# Nanobody substitutions against a bacterial YCII-related domain-containing protein

Target sequence: MENRTKSKFLVIYQDLNYDIPFTPELSDELTKKHVEHCRDLDSRGILFLCGPVMGEEKGMFILSAESLEEAEDCVNRDPFIINKCYKSYVINEIEEANAGNNYLLEKYLSGE

Starting nanobody, numbered sequentially: EVQLVESGGGLVQAGGSLRLSCVASGINIRYSIMAWYRQPPGNERDWVATINIYFKRYADSVKGRFTVSRDNAKNTLYLQMNSLEPEDTATYYCWDLENEIWGQGTLVTVSS

The two are predicted to dock like this:
């Protein structure tokens, strides 16, 4: 099915959970599992960009997915979410603005 | 070639505060999994706190009183210790997981 359109979804992991007493070794193990999750999403064409949000103790993903439900399923399988490293996340669809669409001016001028 | 040098230990009265420093060379602490451990007199080393780029974690005995942090520009790891108790008396070590390197330690003595 090559006709489906993917959308971008901004995910913010928030409310860092300090109640989990991970030693350095357990923290390393969890981080490696998180990286494996990221690699899997990338190999499936879902991961657009991710990283820690410096200064805010938050995590960020931009996912390219066919629906909000698919994006949520990906987030809920992240070892950081499974292990409650963050107490919550928010997810919202975003409209990509880039040089190719002149930062959305092309869509504005077309009236769509 | 990797070296960790702790400083900031000393004698402090119960209820007081102290800030330990660990200056690193030969590694970039921004991306490292680093930890503080402590060794009370006549006892084994106990884990105190862990930091990596994603999150921080603390042992239950110090949670709410100690804060681990880093200054990436100075390549320095910190342990802010507040509301100190006599059972916090120990030699404190910083630790780099990847290279398995300890510092020389800095002694903290908390008097009643």
């Amino acid at each position: 099915m090559e006709n489906r359109t993917k959308s971008k979804f901004l995910v913010i992991y928030q409310d860092l959970n300090y109640d989990i007493p991970f030693t350095p070794e357990l923290s390393d193990e969890l981080t490696k599992k998180h990286v494996e999750h990221c690699r899997d999403l990338d190999s499936r064409g879902i991961l657009f960009l991710c990283g820690p949000v410096m200064g805010e103790e938050k995590g960020m993903f931009i996912l390219s997915a066919e629906s909000l439900e698919e994006a949520e399923d990906c987030v809920n399988r992240d070892p950081f979410i499974i292990n409650k490293c963050y107490k919550s996340y928010v997810i919202n669809e975003i409209e990509e603005a880039n040089a190719g669409n002149n930062y959305l001016l092309e869509k504005y001028l077309s009236g769509e | 070639e990797v070296q960790l040098v702790e400083s900031g230990g000393g004698l402090v009265q119960a209820g007081g505060s102290l800030r330990l420093s660990c200056v690193a060379s030969g590694i970039n602490i921004r991306y490292s999994i680093m930890a503080w451990y402590r060794q009370p007199p006549g006892n084994e080393r106990d884990w105190v706190a862990t930091i990596n780029i994603y999150f921080k974690r603390y042992a239950d005995s110090v949670k709410g009183r100690f804060t681990v942090s880093r200054d990436n520009a100075k390549n320095t790891l910190y342990l802010q210790m507040n509301s100190l108790e006599p059972e916090d008396t120990a030699t404190y070590y910083c630790w780099d997981l990847e290279n398995e390197i300890w510092g020389q330690g800095t002694l903290v003595t908390v008097s009643s």

All structures and binding effects here were computed, not measured.

## The CDR2 loop

The first variant made Phe55→Tyr in the binder's CDR2. The starting design had no reliable placement on the target, so Phe55 had no assignable contacts. The model suggested lower affinity. This variant could not be placed either, leaving the loss unexplained.

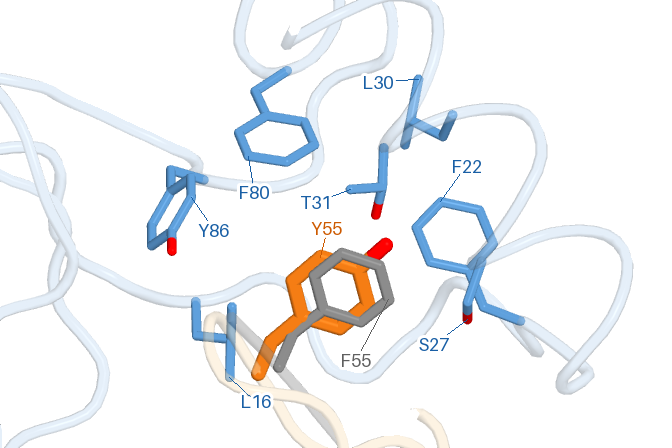
Phe55→Tyr near target Leu16, Phe22 and Phe80, with the old side chain gray, the new one orange and target residues blue. In every panel, a dashed line is a polar contact in that particular model; some don't hold up in repeat predictions, and the text doesn't count them.

Arg57→Trp replaced another CDR2 residue whose partners were unknown. Predicted affinity went up, and this became the working design. Trp57 lay against target Ile20, Phe22 and Ser27, a largely nonpolar patch that may have been a poor home for arginine's charge.

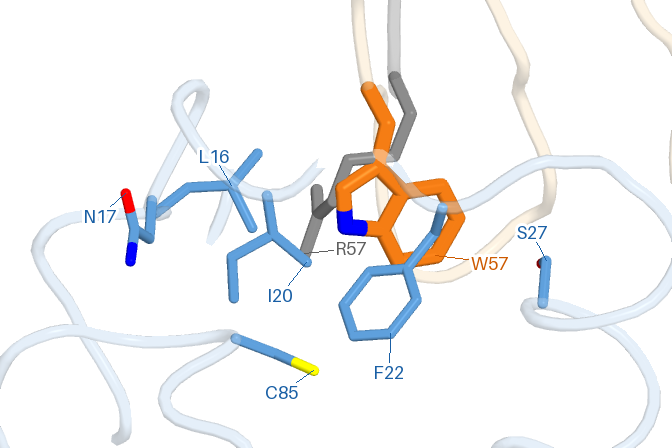
Arg57→Trp with target Ile20, Phe22 and Ser27.

## CDR3 and the CDR2 tip

Next came Asn28→Ser in CDR1 and Leu97→His in CDR3. Asn28 had no consistent partner, while Leu97 rested on target Pro24, Glu25 and Asp28. Here the pair was predicted to bind better, and both were kept. Ser28 stayed clear and His97 retained the same neighbors. A polar ring plausibly suited two carboxylates better than leucine, though neither substitution was tested alone.

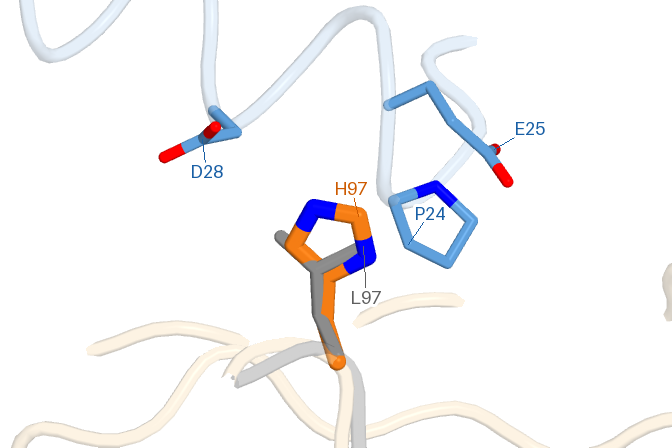
Leu97→His with target Pro24, Glu25 and Asp28.

Tyr54→Phe and His97→Asp altered the residue touching target Pro52 and Phe80, and the one beside the acidic pair. Computationally, this variant compared unfavorably with the working design. Phe54 met target His34 and Phe80, with a backbone hydrogen bond to Tyr86. Asp97 put a negative charge near target Asp28, making repulsion a likely cause.

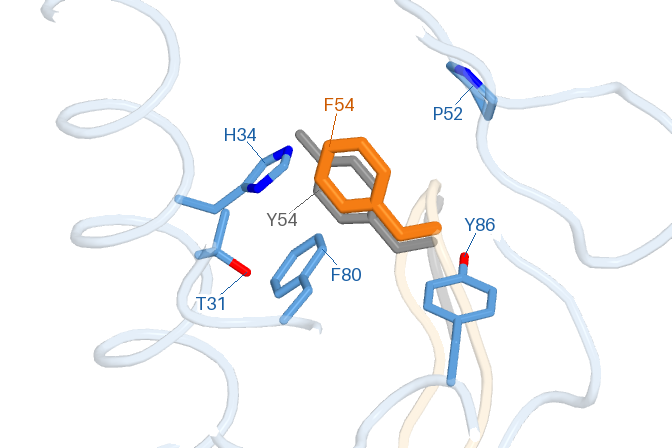
Tyr54→Phe with target His34, Phe80 and Tyr86.

Ile53→Val, Tyr54→Lys and Phe55→Leu came together. Ile53 had touched target Pro52 and Met54, Tyr54 target Pro52 and Phe80, and Phe55 target Leu16, Phe80, Cys85 and Tyr86. Checked in silico, this looked like a downgrade. Lys54 hydrogen-bonded to the backbone of target Met54, but none of the three reached Phe80. Losing both rings probably left that hydrophobic surface poorly covered.

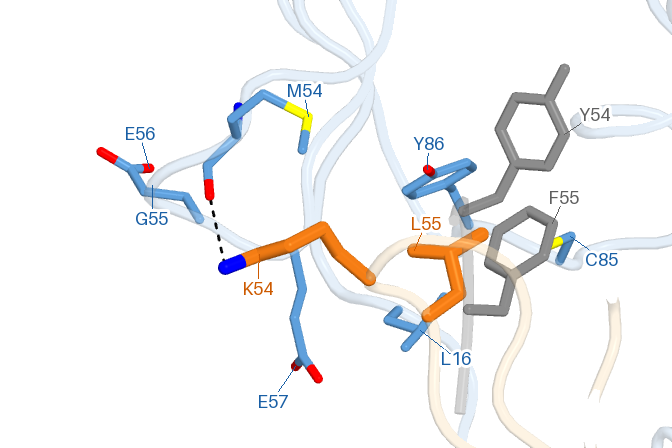
Phe55→Leu and Tyr54→Lys with target Leu16, Met54, Glu57 and Tyr86.

Phe55→Met, Trp57→Val and His97→Tyr changed the residues facing target Phe80, Phe22 and Asp28, respectively. Compared with the working design, the variant showed a predicted loss of affinity. Met55 still reached target Phe80, Val57 kept only Phe22, and Tyr97 hydrogen-bonded to Asp28. With gains and losses mixed, the contacts identified no single cause.

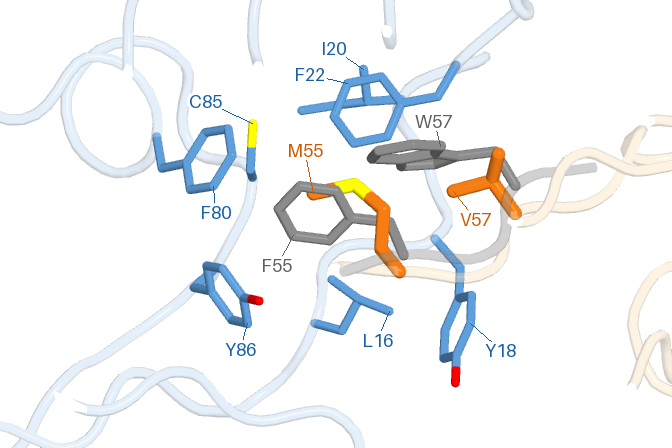
Phe55→Met and Trp57→Val with target Leu16, Ile20, Phe22 and Phe80.

Ile53→Tyr, Phe55→Tyr and Trp57→Leu replaced CDR2's contacts with target Met54, Phe80 and Ile20, among others. The model suggested much lower affinity and found no dependable binding position. Tyr55 had already fared poorly alone, so a hydroxyl in nonpolar surroundings may have contributed.

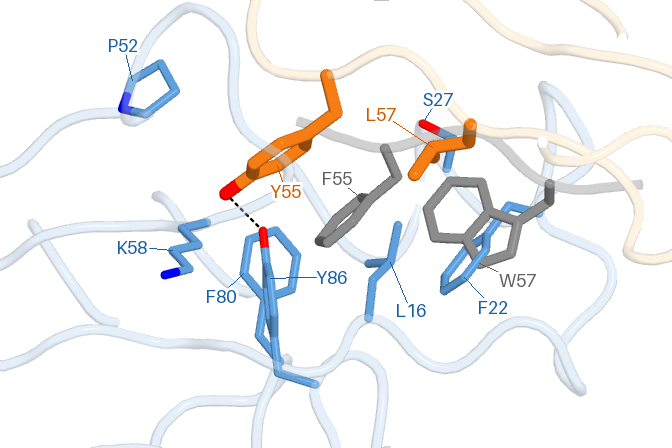
Phe55→Tyr and Trp57→Leu with target Leu16, Phe22 and Phe80.

## The surface around target Pro24

Ile33→Phe, Phe55→Leu and His97→Val followed. Ile33, in CDR1, had sat against target Pro24, Ser27 and Asp28, Phe55 against the Phe80 patch, and His97 against Pro24 and the acidic pair. Predicted affinity went down. Leu55 lost target Leu16, Val97 only grazed Pro24, and binder Phe33, Ala35 and Thr50 all lacked their positions' earlier Pro24 contacts. The larger ring may have pushed the proline away.

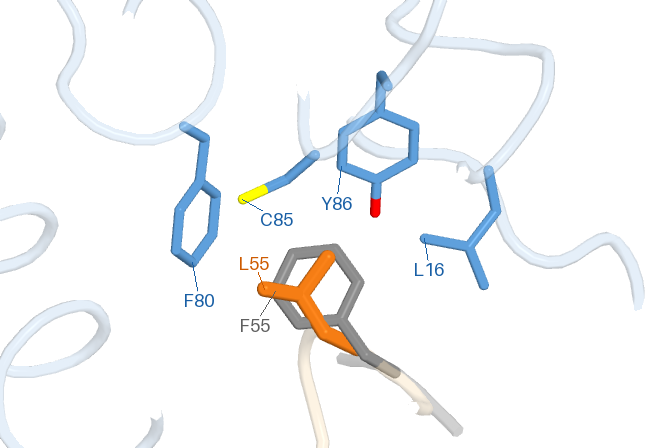
Phe55→Leu with target Leu16, Phe80, Cys85 and Tyr86.

Ile33→Ala, Tyr58→Asp and His97→Arg replaced two neighbors of target Pro24 and the ring resting on target Tyr18. This time the prediction was far worse binding, with no trustworthy placement. Arginine might have complemented the nearby acids, but any benefit was perhaps outweighed by the nonpolar surface lost at binder positions 33 and 58.

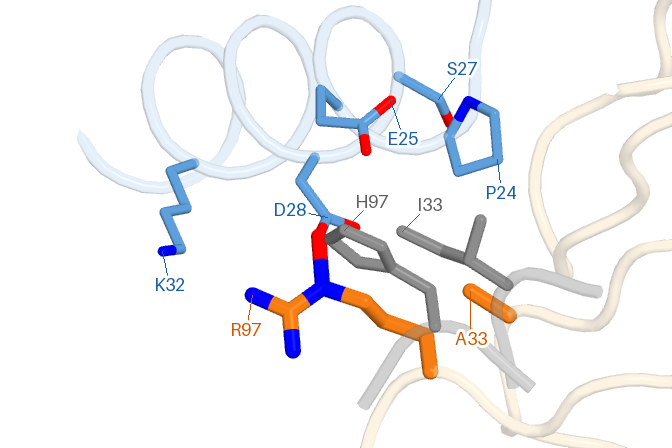
His97→Arg and Ile33→Ala with target Pro24, Glu25, Ser27 and Asp28.

## CDR2 along the target helix

Asn52→Asp changed a binder side chain that hydrogen-bonded to target Ser27. Computationally, it bound less well than the working design. Asp52 merely brushed target Ser27 and Thr31. In this background, exchanging the amide for a carboxylate apparently cost a useful hydrogen bond.

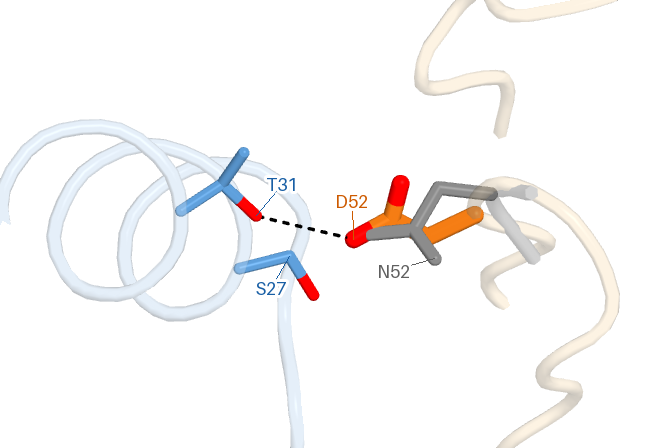
Asn52→Asp with target Ser27 and Thr31.

Tyr54→Phe, now alone, removed the hydroxyl from the ring touching target Pro52 and Phe80. In silico it looked like a wash, and it was not kept. Phe54 held both contacts and added target Thr31. The hydroxyl seemed dispensable, which pointed to Asp97 as the problem in the earlier pairing.

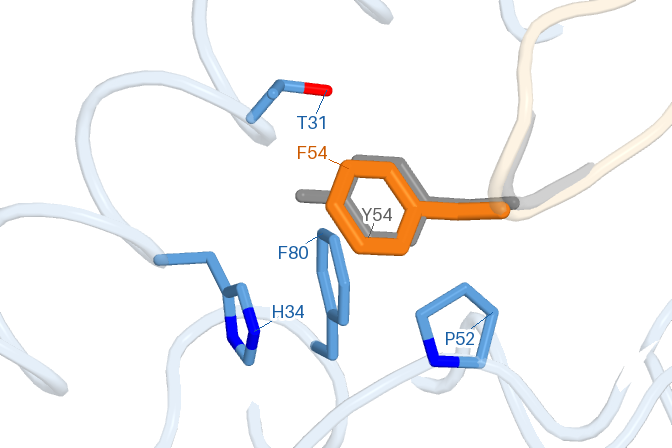
Tyr54→Phe with target Thr31, Pro52 and Phe80.

Asn52→Met and Tyr54→Arg replaced both the hydrogen-bond partner of target Ser27 and that same ring. Against the working design, the variant showed a large predicted loss and could not be placed reliably. As with lysine, a flexible cation at position 54 was probably a poor match for target Phe80, although Met52 may have shared the blame.

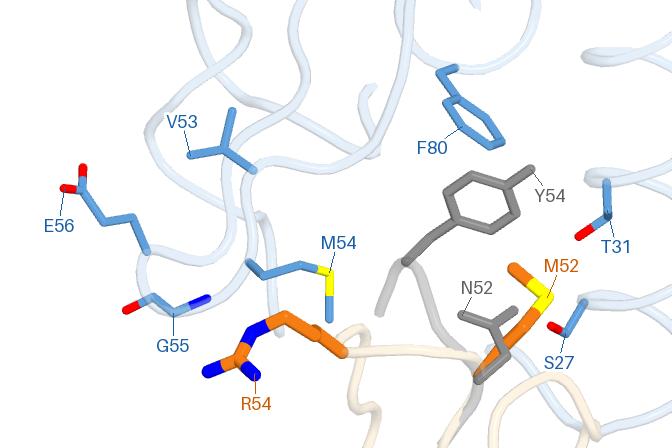
Tyr54→Arg and Asn52→Met laid onto the earlier design's pose, with target Ser27, Thr31, Met54 and Phe80.

Thr50→Leu altered a CDR2 residue that touched target Pro24 and hydrogen-bonded to the backbone of Phe22. The model suggested far lower affinity. Leu50 contacted target Phe22, Pro24 and Ser27 but could not make the bond, while binder Ile33, Ala35 and Trp47 each lost a contact. The site apparently wanted something small with a hydroxyl.

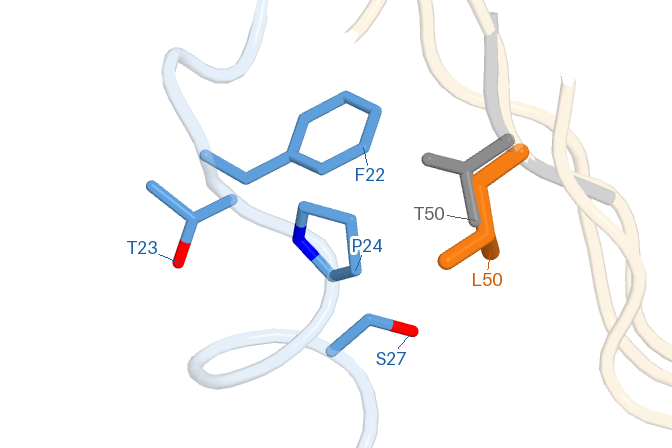
Thr50→Leu with target Phe22, Pro24 and Ser27.

Tyr31→His, Tyr54→Phe and Trp57→Gly were then combined. Binder Tyr31 had no regular partner, Tyr54 touched target Pro52 and Phe80, and Trp57 covered target Ile20, Phe22 and Ser27. Predicted affinity rose sharply, and all three entered the working design.

His31 stayed off the target. Phe54 met target Thr31, His34 and Phe80, with a backbone hydrogen bond to Tyr86. Gly57 scarcely reached target Phe22, which binder Phe55 now contacted. Since Phe54 alone had been neutral, the gain needed at least one other substitution. Glycine may have let the loop settle, and tryptophan's earlier benefit may have come partly from removing arginine.

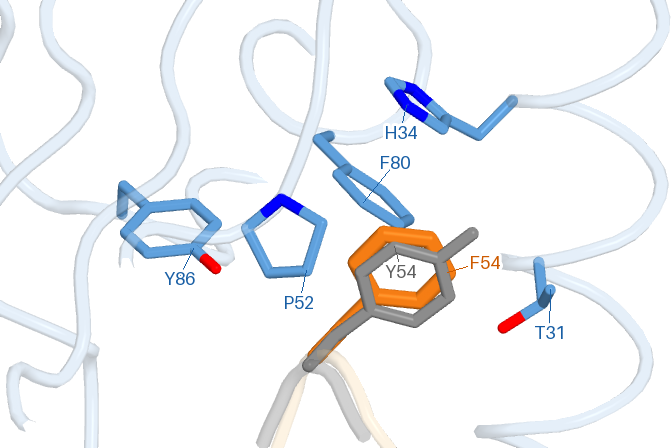
Tyr54→Phe with target Thr31, His34, Phe80 and Tyr86.

Ile33→Val, Thr50→Lys and Phe55→Leu came next. Ile33 and Thr50 had flanked target Pro24, with Thr50 bonded to the Phe22 backbone, and Phe55 had spanned target Leu16, Phe22, Ser27, Phe80 and Cys85. The upshot was much worse predicted binding, without a credible placement. A long, charged lysine in threonine's snug site was the likeliest suspect, though it was not isolated.

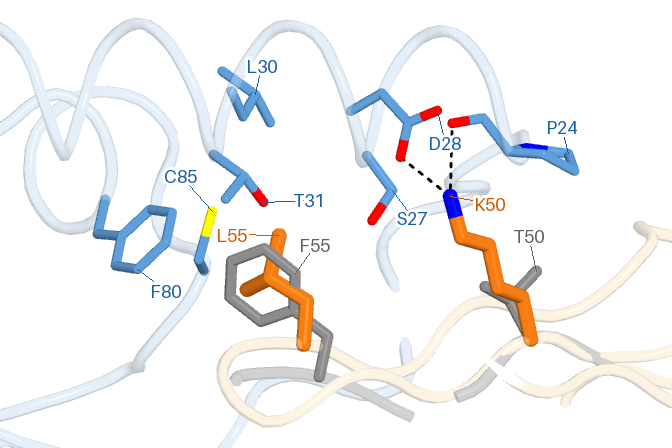
Phe55→Leu and Thr50→Lys with target Pro24, Ser27, Phe80 and Cys85.

## The CDR3 edge and the central contacts

Glu98→Thr and Glu100→Lys changed two CDR3 residues with no lasting target contact. Computationally, the variant bound comparably to the working design and was set aside. Neither new side chain reached the target, consistent with the small effect, although binder Phe55 lost target Leu16.

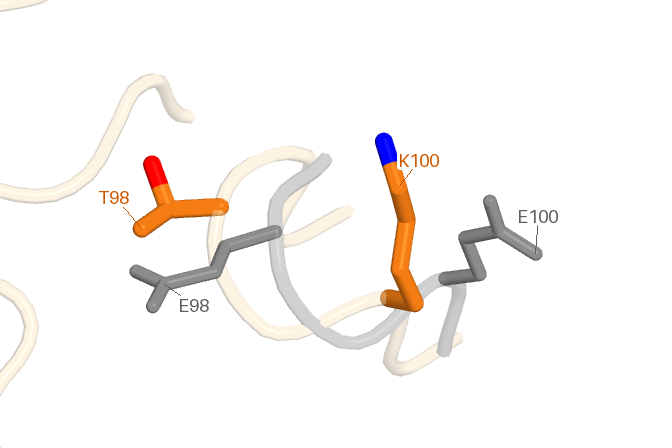
Glu98→Thr and Glu100→Lys, with no target residue close enough to draw.

Glu100→Lys alone reversed the charge at one of those noncontacting positions. Checked in silico, it made little difference and was not kept. Lys100 found no partner, so its charge presumably had little to act on.

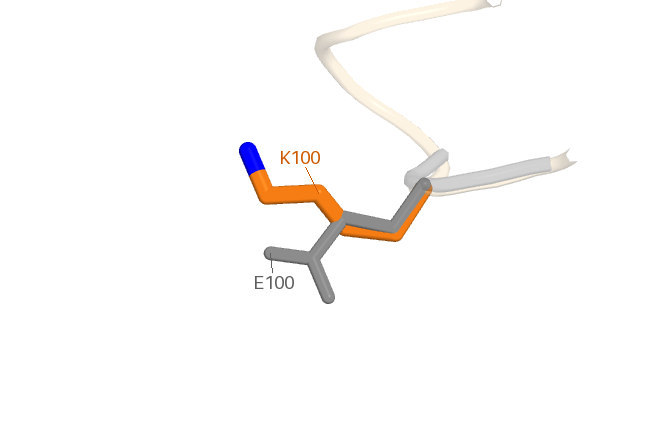
Glu100→Lys, with no target residue close enough to draw.

Asn52→Asp was then joined with Glu98→Thr and Glu100→Lys. By now Asn52 only skimmed target Ser27 and Thr31, and both glutamates remained off the target. Relative to the working design, the trio showed a predicted gain and was carried forward. Asp52 lightly touched target Ser27, while binder Phe55 gained Leu30 and lost Leu16. Unlike before, Asn52 had no hydrogen bond to lose, and the CDR3 substitutions may have offset the added negative charge near an acidic target. The contacts themselves did not explain the gain.

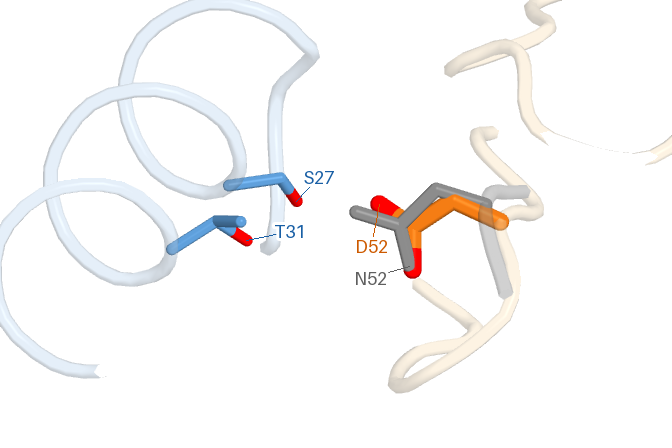
Asn52→Asp with target Ser27 and Thr31.

Ile33→Val, Thr50→Val and Trp95→Leu changed the residue against target Pro24, Ser27 and Asp28, the one bonded to the Phe22 backbone, and one just grazing Pro24. The model suggested far lower affinity. Val33 kept only target Pro24, and Leu95 had no stable contact. Val50 touched target Phe22, Thr23 and Pro24 without the hydrogen bond. Because valine is about threonine's size, this hinted that the hydroxyl itself mattered, though the other substitutions could have contributed.

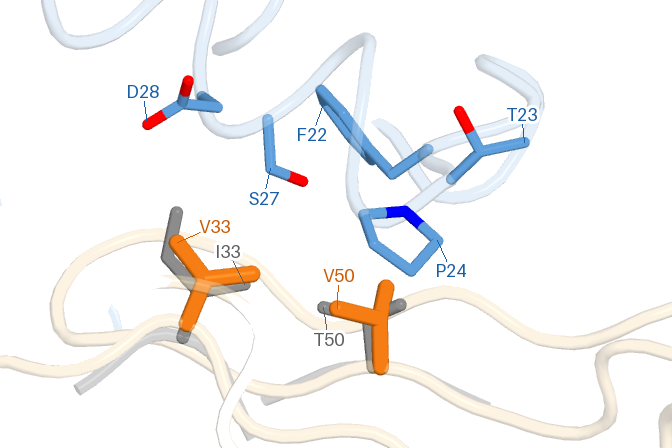
Thr50→Val and Ile33→Val with target Phe22, Pro24, Ser27 and Asp28.

## The whole interface

The best design carried Asn28→Ser, Tyr31→His, Asn52→Asp, Tyr54→Phe, Arg57→Gly, Leu97→His, Glu98→Thr and Glu100→Lys. It was predicted to bind far better than the start, with a confidently modelled interface.

Final sequence: EVQLVESGGGLVQAGGSLRLSCVASGISIRHSIMAWYRQPPGNERDWVATIDIFFKGYADSVKGRFTVSRDNAKNTLYLQMNSLEPEDTATYYCWDHTNKIWGQGTLVTVSS

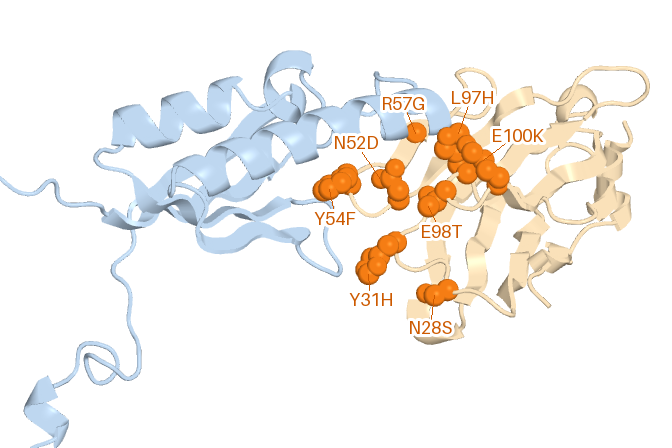
The final complex, with the target pale blue, the binder pale orange and side chains that differ from the start as orange spheres.

The predictions favored a close fit around target Pro24, supplied by binder Ile33, Ala35, His97 and framework Tyr37 and Trp47. Beside these, Thr50 offered a small hydroxyl-bearing side chain to the target's Phe22 backbone. Every variant that replaced Ile33 or Thr50 fared worse, though only Thr50 was changed alone.

They also favored aromatic rings at binder positions 54 and 55 against target Phe80 and its neighbors, with phenylalanine at both in the best design. Position 57 did not need bulk, and position 97 did best with histidine beside target Glu25 and Asp28. At the rim, binder Lys56 formed a salt bridge with target Glu57, Tyr58 rested on target Tyr18, and Lys63 hydrogen-bonded to that tyrosine's backbone.

The choices to avoid, by these predictions, were a large or hydroxyl-free residue at binder position 50, a cation at 54, tyrosine or an aliphatic chain at 55, and an acid at 97. Aspartate at 52 was favored only in context, alongside the reworked CDR2 and the CDR3 charge changes.